Fitting an antibody to a bacterial antidote protein

How does an antibody take hold of a surface where acidic side chains sit right beside oily ones? Burying a charge costs it its water, so a binder must offer something in return, while also fitting the hydrocarbon next door. Our target, a plasmid maintenance system antidote protein from Alphaproteobacteria, poses this problem across a set of helices and their adjoining loops. Everything I say about structures and binding comes from computed predictions, with nothing measured.

The target sequence is MIWNSSIDDERRNVTGHPGEALADELAARNVSVASLSQATRLTISQLIDIIHGYRPINTDTALRLAGFFGSSARFWLDRQAAYDRTVRRDV

We start from the paired variable domains of an antibody: VH: EVQLVESGGGLVQPGGSLRLSCAASGFTFSYREIHWVRQAPGKGLEWVASIYAKYGTTSYADSVKGRFTISADTSKNTAYLQMNSLRAEDTAVYYCARAPPRLLFDEYTGLGVSFTYWGQGTLVTVSS VL: DIQMTQSPSSLSASVGDRVTITCRASQSSSLGVAWYQQKPGKAPKLLIYSDDRLQSGVPSRFSGSRSGTDFTLTISSLQPEDFATYYCQQGDSDSVTFGQGTKVEIK

Backbone model:
């Protein structure tokens, strides 16, 4: 039961900025940005900027999100790395 | 890559009907708002309608209420605008646009809607 | 519905000029204002959201601000690619309103 609420298993097809995945998780769980902000100690501004694709997910942010969602920080960091590769390629 | 592609525009007589399509890709369609925004030749932007596909929640500008219907088919990642009782003033390029993800805040906190992604537009001409 | 009154309707400017465009909302609202750039034959491009937040990929010479019901887009040093029509916009999922536009032309 407890581990089944985790997004730890995984490796998912990575597309777009990781903020797209963050928005999907909030929508799927009906979690407000204010609640996420309070639980992770990330500011609402930081979270909005991530969701809009302006701010990257760094290691600290990934750890805080993983703690809240019950996932690995790797899930977020892999998505960020994949996005960074596409942005670099599209010069 | 987020893409929106409109289709279905054309020439139609006053009082006629036309259905526009907005094919979406590169994002989770059911968790995003799709909006229609139109622009009459040489004029400014006018918002027309919105849909949030997860709940089927719709809203319309007063100028089109009762004549236009927005809908979505999540199995096809496509939004539609059914336009009935068309008038000459409905002549415009119709854009579909994606708002940022609908986010839950405290009831009294709002960021407003902004449109990051737009399609290329499809022209609707209502003329005799 | 909130109406957005944009001024000026057009202006002429030279490369390097500081350009300021203003929108006034017909009533007070906490909703953020967005600003768009549009070139002929193209879809609008988002520049600023939530009053003063710069969209990804938009040059830092663009800025936005709010004072009460007055909203301002500023281009600190106009570049050749900035000659376009600019729109302000406010609203939520239920109702969205655009200003009438400001055309920025080469002097």

Numbering runs sequentially along each chain. Binder residues are labelled heavy or light, and all others belong to the target.

In the starting model, heavy Arg32 forms salt bridges with Glu20 and Asp24, supported by heavy Arg98 at Glu20 and heavy Thr28 at Asp24. Heavy Tyr31 lies along the same helix, while light Tyr49 and light Arg53 meet a second helix around Asp49. This is our first working design, and a script chooses the substitutions.

We begin with heavy arginine 32 to tyrosine, heavy tyrosine 55 to lysine and heavy leucine 103 to phenylalanine. Under these substitutions, predicted binding is far worse. The model finds no dependable placement, so I can only describe what is given up: the arginine's salt bridges, the tyrosine's hydrogen bond to Asn30 and the leucine's faint contact with Leu26. Losing the charge is a plausible cause, but the changes cannot be separated.

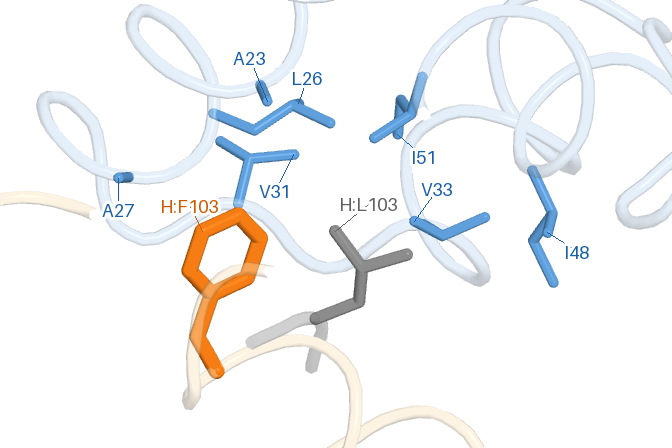
Heavy leucine 103 to phenylalanine near Leu26, Ala27 and Val33, with the old side chain gray, the new one orange and target residues blue. Here and below, any dashes link polar atoms that lie close in one sampled model; the text counts only contacts that most of the models share.

The variant with heavy tyrosine 31 to asparagine and heavy arginine 32 to aspartate is predicted to be much less able to bind. Its position on the target is uncertain. Within the first heavy loop, it trades a broad ring for a small amide and puts a negative charge where Glu20 and Asp24 had a positive partner, which should invite repulsion.

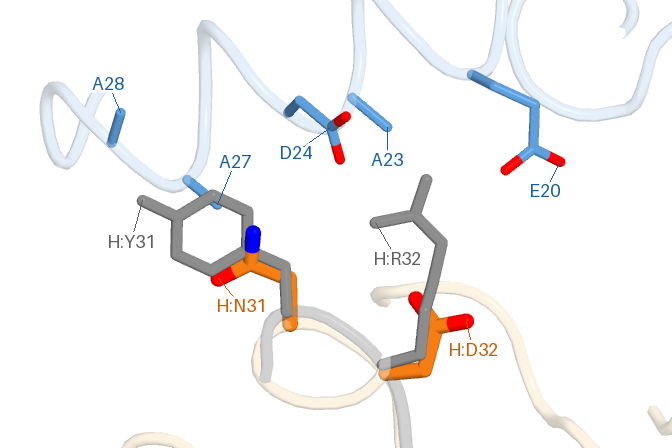
Heavy tyrosine 31 to asparagine and arginine 32 to aspartate, laid onto the earlier pose beside Glu20, Asp24 and Ala27.

What heavy threonine 28 to asparagine and heavy tyrosine 117 to glycine do to predicted binding is weaken it greatly. No reliable complex emerges. The threonine had a hydrogen bond to Asp24, whereas the tyrosine only grazed Glu20. Glycine might also loosen the base of the third heavy loop, so either substitution could be responsible.

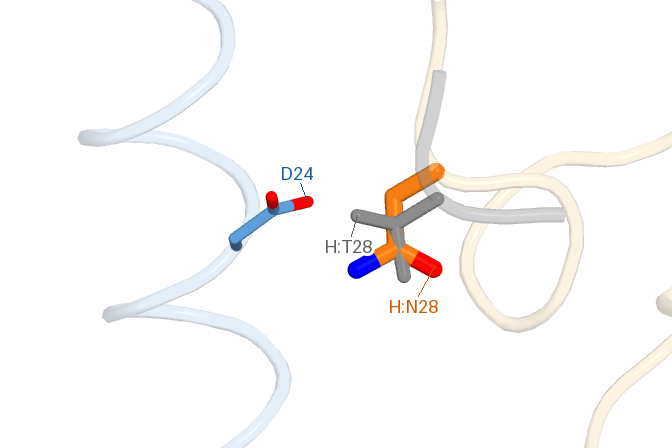
Heavy threonine 28 to asparagine, laid onto the earlier pose beside Asp24.

Grafting heavy tyrosine 31 to isoleucine, heavy leucine 103 to alanine and light serine 56 to alanine onto the working design sharply loosens its predicted grip. All three side chains shrink, at positions that met Asp24, Ala27 and Ala28, the edge of Leu26, and Tyr54, respectively. Less covered surface could explain it, but there is no trustworthy structure to check.

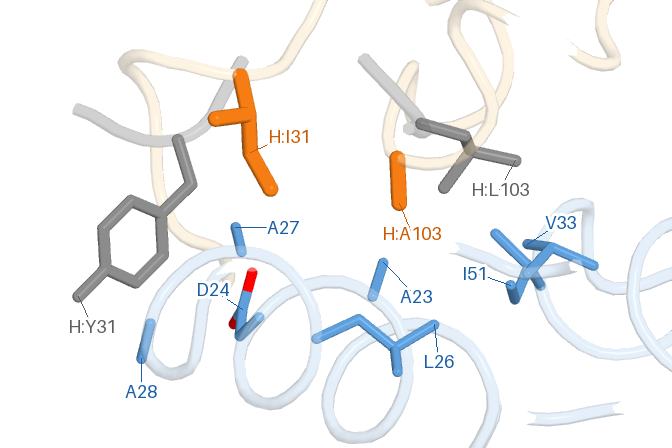
Heavy tyrosine 31 to isoleucine and leucine 103 to alanine, with Asp24, Leu26, Ala27 and Ala28.

In this binder, heavy arginine 32 to histidine together with light arginine 53 to phenylalanine greatly reduces expected binding. The docking becomes doubtful. Histidine is short and mostly neutral, and phenylalanine can replace neither the light arginine's salt bridge to Asp49 nor its hydrogen bond to Ser45. Acids on both helices thus lose a partner.

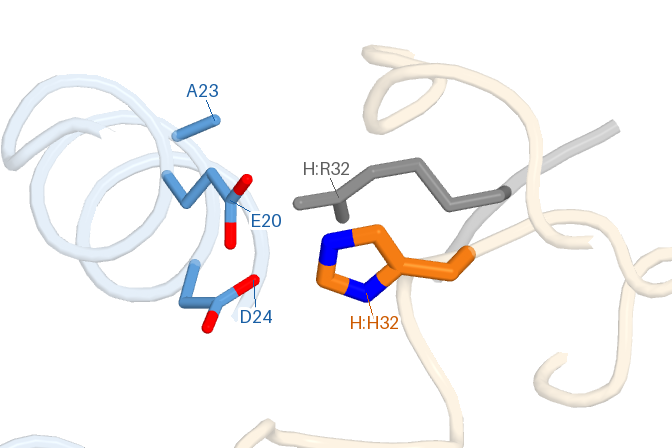
Heavy arginine 32 to histidine, with Glu20, Ala23 and Asp24.

In simulations, the variant with heavy arginine 32 to lysine, heavy proline 100 to glutamine and heavy leucine 104 to glutamine is predicted to bind far less favorably than the working design. It settles into no convincing arrangement. Lysine keeps the charge but lacks arginine's broad fan of hydrogen bond donors. The glutamines, meanwhile, replace a proline with no steady contact and a leucine skimming Val31 and Val33, so we cannot judge lysine alone.

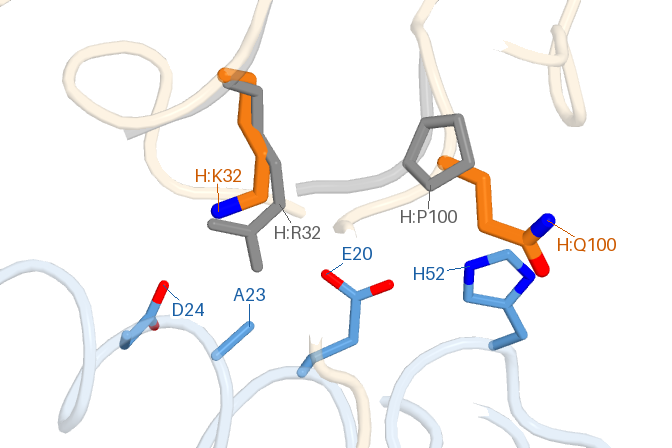
Heavy arginine 32 to lysine and proline 100 to glutamine, laid onto the earlier pose near Glu20, Asp24 and His52.

Under heavy arginine 32 to tryptophan and heavy leucine 104 to tryptophan, computed binding is much worse. Again the model cannot place the antibody with confidence. One bulky ring removes the charge facing Glu20 and Asp24, and the other may crowd the space by Val31 and Val33. The starting sequence remains our working design.

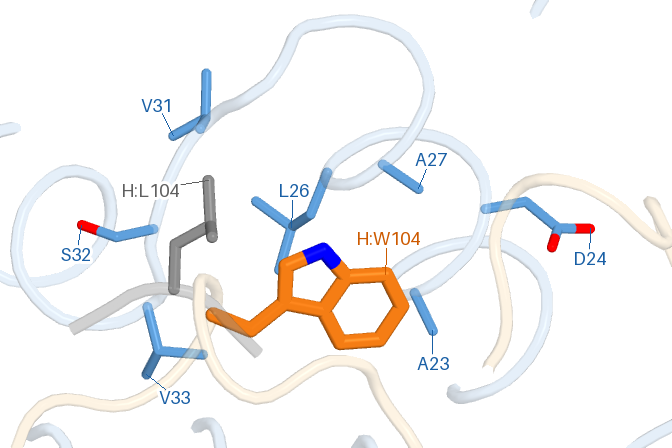
Heavy leucine 104 to tryptophan, with Leu26, Ala27, Val31 and Val33.

The heavy proline 100 to phenylalanine variant is expected to be far better able to bind. Where proline, in the third heavy loop, had no lasting contact, the ring now rests against Ala23, Ile51 and His52, spanning both helices. The antibody shifts, and heavy Leu104 gains contact with Ala23 as heavy Pro101 loses it. I infer that the ring fills a largely nonpolar space left vacant before, though releasing proline's backbone constraint may also help. This becomes the working design.

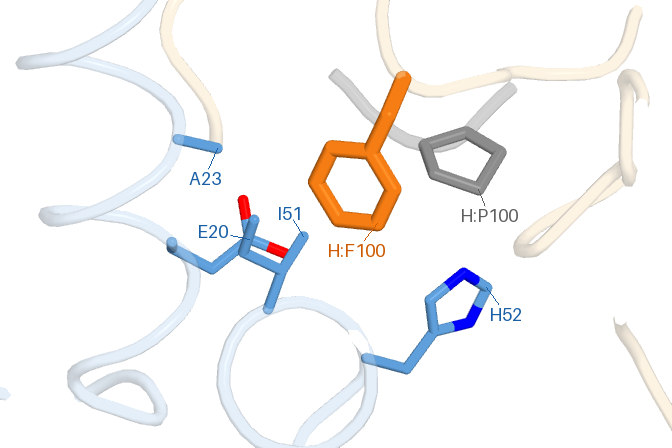
Heavy proline 100 to phenylalanine, with the old binder laid onto the new pose near Ala23, Ile51 and His52.

What heavy phenylalanine 105 to asparagine does to modelled binding is weaken it severely. The phenylalanine lay against Val33 and Ile51, and the asparagine finds no stable partner. As the pose moves, heavy Leu103 reaches Val33, but heavy Phe100 leaves Ala23, and heavy Leu104 leaves both Ala23 and Leu26. These hydrophobic residues appear to work as a cluster, which a small polar amide cannot support.

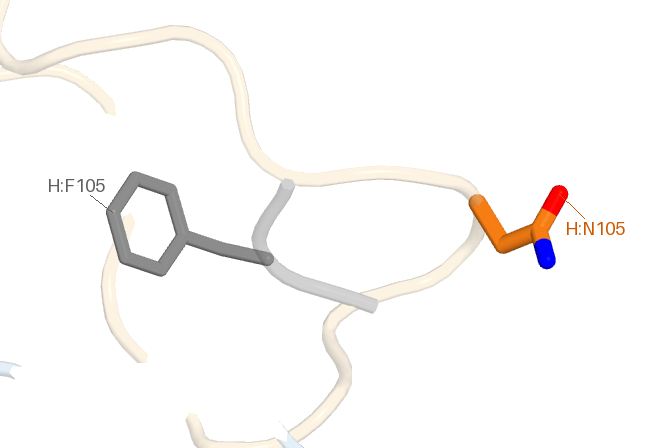
Heavy phenylalanine 105 to asparagine, with the old binder laid onto the new pose and no target residue near enough to draw.

Grafting heavy tyrosine 52 to serine, heavy tyrosine 55 to phenylalanine and heavy aspartate 106 to serine onto the working design loosens its predicted grip. Positions 52 and 106 had only marginal contacts, but position 55 loses the hydroxyl that bonded to Asn30. The binder shifts, and heavy Lys54 loses its bond to Asn30 too. New contacts from heavy Glu107 to Ser32 and Ala34 apparently do not compensate. I suspect Asn30 needs its polar partners, though that is not tested separately.

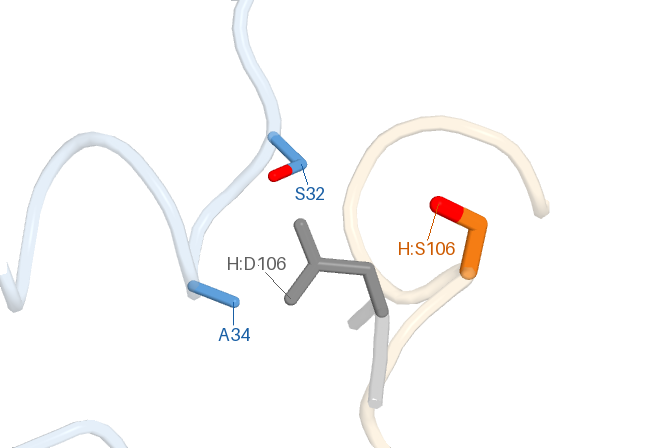
Heavy aspartate 106 to serine, with Ser32 and Ala34.

In this binder, heavy tyrosine 31 to asparagine, now on its own, strongly reduces predicted binding. The ring covered Asp24, Ala27 and Ala28, whereas the amide makes a hydrogen bond to Asp24 and rests only on Ala27. The pose shifts, rearranging contacts at Ser32 and Ile44 and separating heavy Lys54 from Asn30. A new hydrogen bond seems poor payment for the lost cover over this helix.

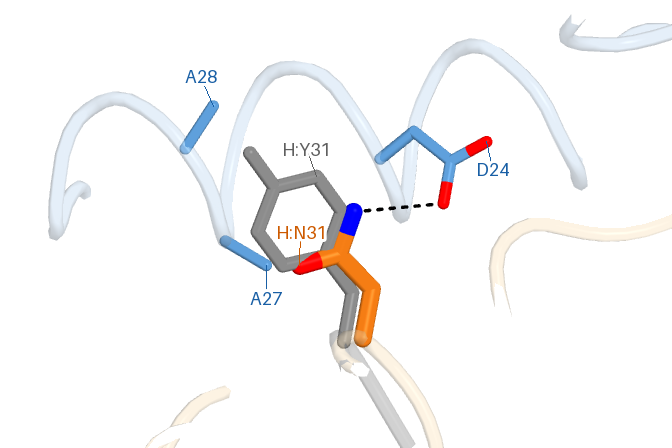
Heavy tyrosine 31 to asparagine, with Asp24, Ala27 and Ala28.

In simulations, the variant with heavy leucine 103 to phenylalanine and light serine 56 to valine is predicted to bind more favorably than the working design. The leucine had merely brushed Ser32, while the ring lies against Ala27 and Asn30. Valine gives up serine's hydrogen bond to the Gly53 backbone and sits loosely by His52, Gly53 and Tyr54. Light Arg53 gains contact with Ile48, as light Tyr49 loses Ile48 and Asp49. Added nonpolar surface may help, but neither substitution can claim the credit. Both are carried forward.

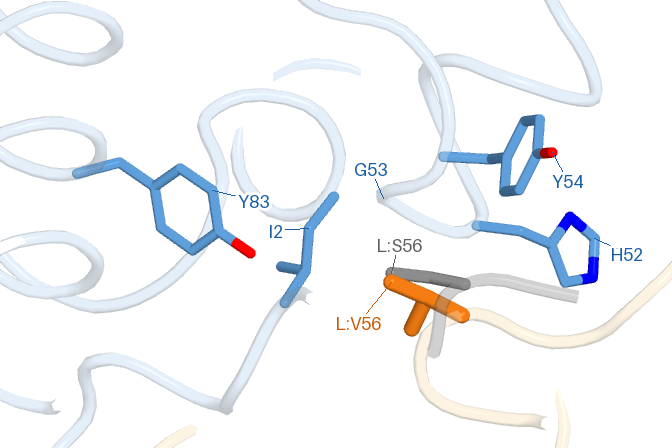
Light serine 56 to valine, with His52, Gly53 and Tyr54.

Under heavy tyrosine 31 to leucine and heavy phenylalanine 103 back to leucine, predicted binding is essentially unaffected. Heavy Leu31 covers the same Asp24, Ala27 and Ala28 as tyrosine, suggesting that a sufficiently large nonpolar side chain serves here without being aromatic. Position 103 retreats from Ala27, heavy Leu104 takes up that contact, and heavy Phe105 loses Ile51. Gains and losses could be cancelling. The working design stays as it is.

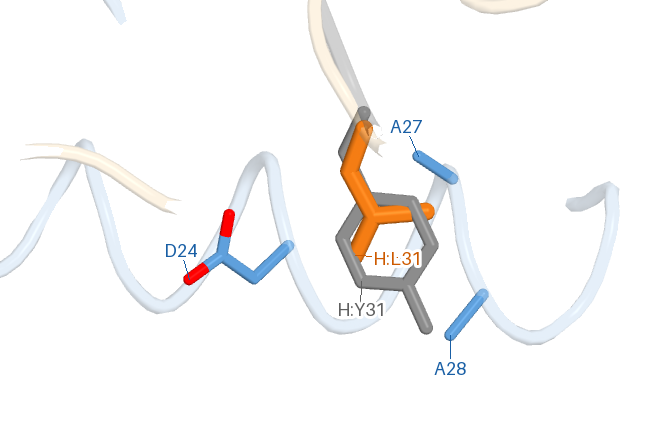
Heavy tyrosine 31 to leucine, with Asp24, Ala27 and Ala28.

The variant combining heavy tyrosine 31 to leucine, heavy phenylalanine 103 to leucine and heavy leucine 111 to tyrosine is predicted to be better able to bind. Since the first two together made little difference, the gain points to position 111. Leucine there scarcely reached His52, but tyrosine lies against Ile48 and His52 and forms a hydrogen bond with the histidine. A ring with a polar tip seems to suit such a mixed surface. Light Tyr49 also recovers Ile48 and Asp49, while light Arg53 lets go of Ser45 and Ile48. All three substitutions enter the working design.

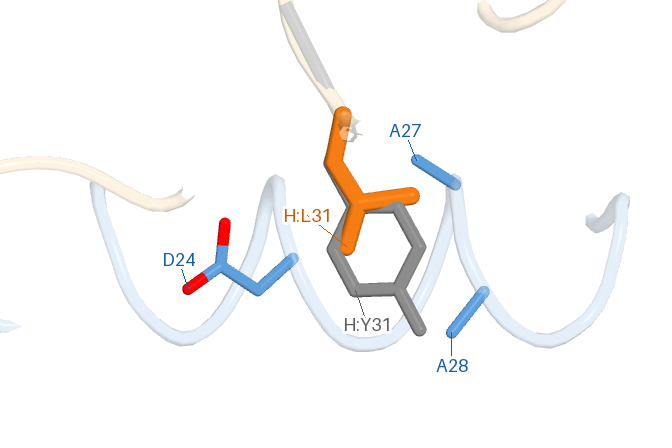
Heavy tyrosine 31 to leucine in this variant, with Asp24, Ala27 and Ala28.

What light tyrosine 49 to glutamine does to expected binding is weaken it greatly. This framework tyrosine touched Ile48 and His52 and bonded to Asp49. Glutamine keeps only His52, albeit with a hydrogen bond. Heavy Lys54 also loses Asn30, and fresh contacts at Val33 and Tyr54 fail to make up the difference. The ring and hydroxyl together probably let one residue serve all three partners.

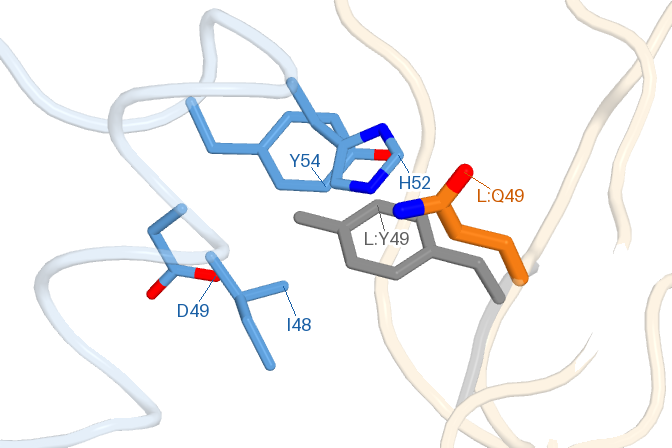
Light tyrosine 49 to glutamine, with Ile48, Asp49 and His52.

Grafting heavy arginine 32 to glutamate onto the working design drastically loosens its predicted grip. No credible docking remains. The arginine bridged Glu20 and Asp24 and bonded to the Glu20 backbone, whereas glutamate would face both acids with their own charge. This single substitution supports what the earlier combinations suggested, that the position needs its arginine, although reversing a charge is a harsher test than removing it.

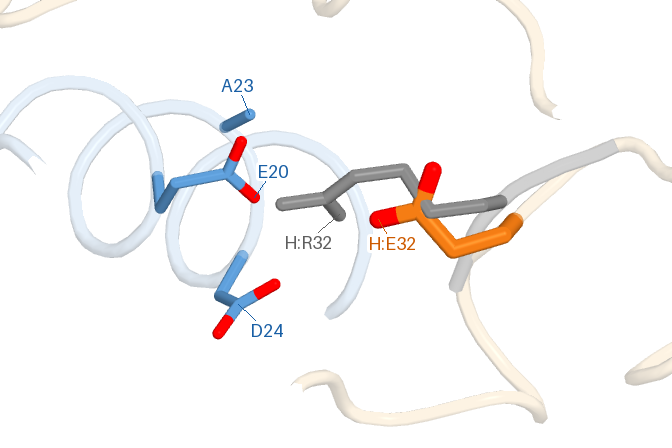
Heavy arginine 32 to glutamate, laid onto the earlier pose near Glu20, Ala23 and Asp24.

The best design overall therefore carries heavy Leu31, heavy Phe100, heavy Tyr111 and light Val56. It is predicted to bind far better than the start, with a confidently modelled interface. Its sequence is VH: EVQLVESGGGLVQPGGSLRLSCAASGFTFSLREIHWVRQAPGKGLEWVASIYAKYGTTSYADSVKGRFTISADTSKNTAYLQMNSLRAEDTAVYYCARAFPRLLFDEYTGYGVSFTYWGQGTLVTVSS VL: DIQMTQSPSSLSASVGDRVTITCRASQSSSLGVAWYQQKPGKAPKLLIYSDDRLQVGVPSRFSGSRSGTDFTLTISSLQPEDFATYYCQQGDSDSVTFGQGTKVEIK

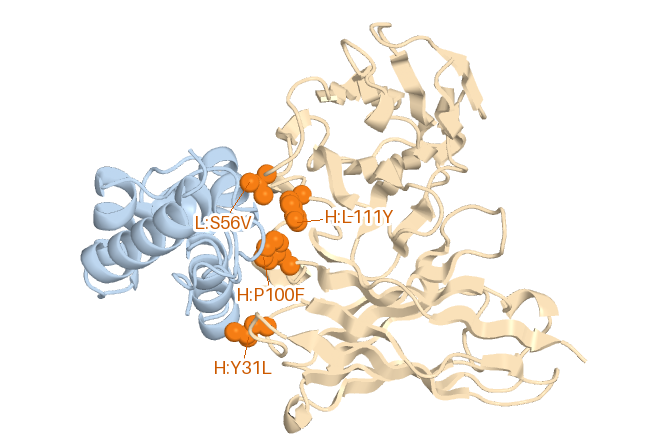
The final complex, with the target pale blue, the binder pale orange and the side chains that differ from the start as orange spheres.

So what does this target want? The predictions favor positive charge facing Glu20 and Asp24, above all arginine at heavy 32, with heavy Arg98 and heavy Thr28 alongside. They favor a hydrophobic centre, with phenylalanine at heavy 100 against Ala23, Ile51 and His52, another at heavy 105 against Val33 and Ile48, and heavy Leu104 beside them. Heavy 31 does well with leucine or tyrosine covering the helix. Around Ile48, Asp49 and His52, they favor tyrosines at heavy 111 and light 49, which offer both a ring and a hydrogen bond. More tentatively, they favor keeping heavy Lys54 and heavy Tyr55 as polar partners for Asn30.

The things to avoid are an acid at heavy 32, and a polar amide in place of the larger side chains at heavy 31, heavy 105 or light 49. In these models, a new hydrogen bond does not repay the loss of a well-fitted nonpolar surface.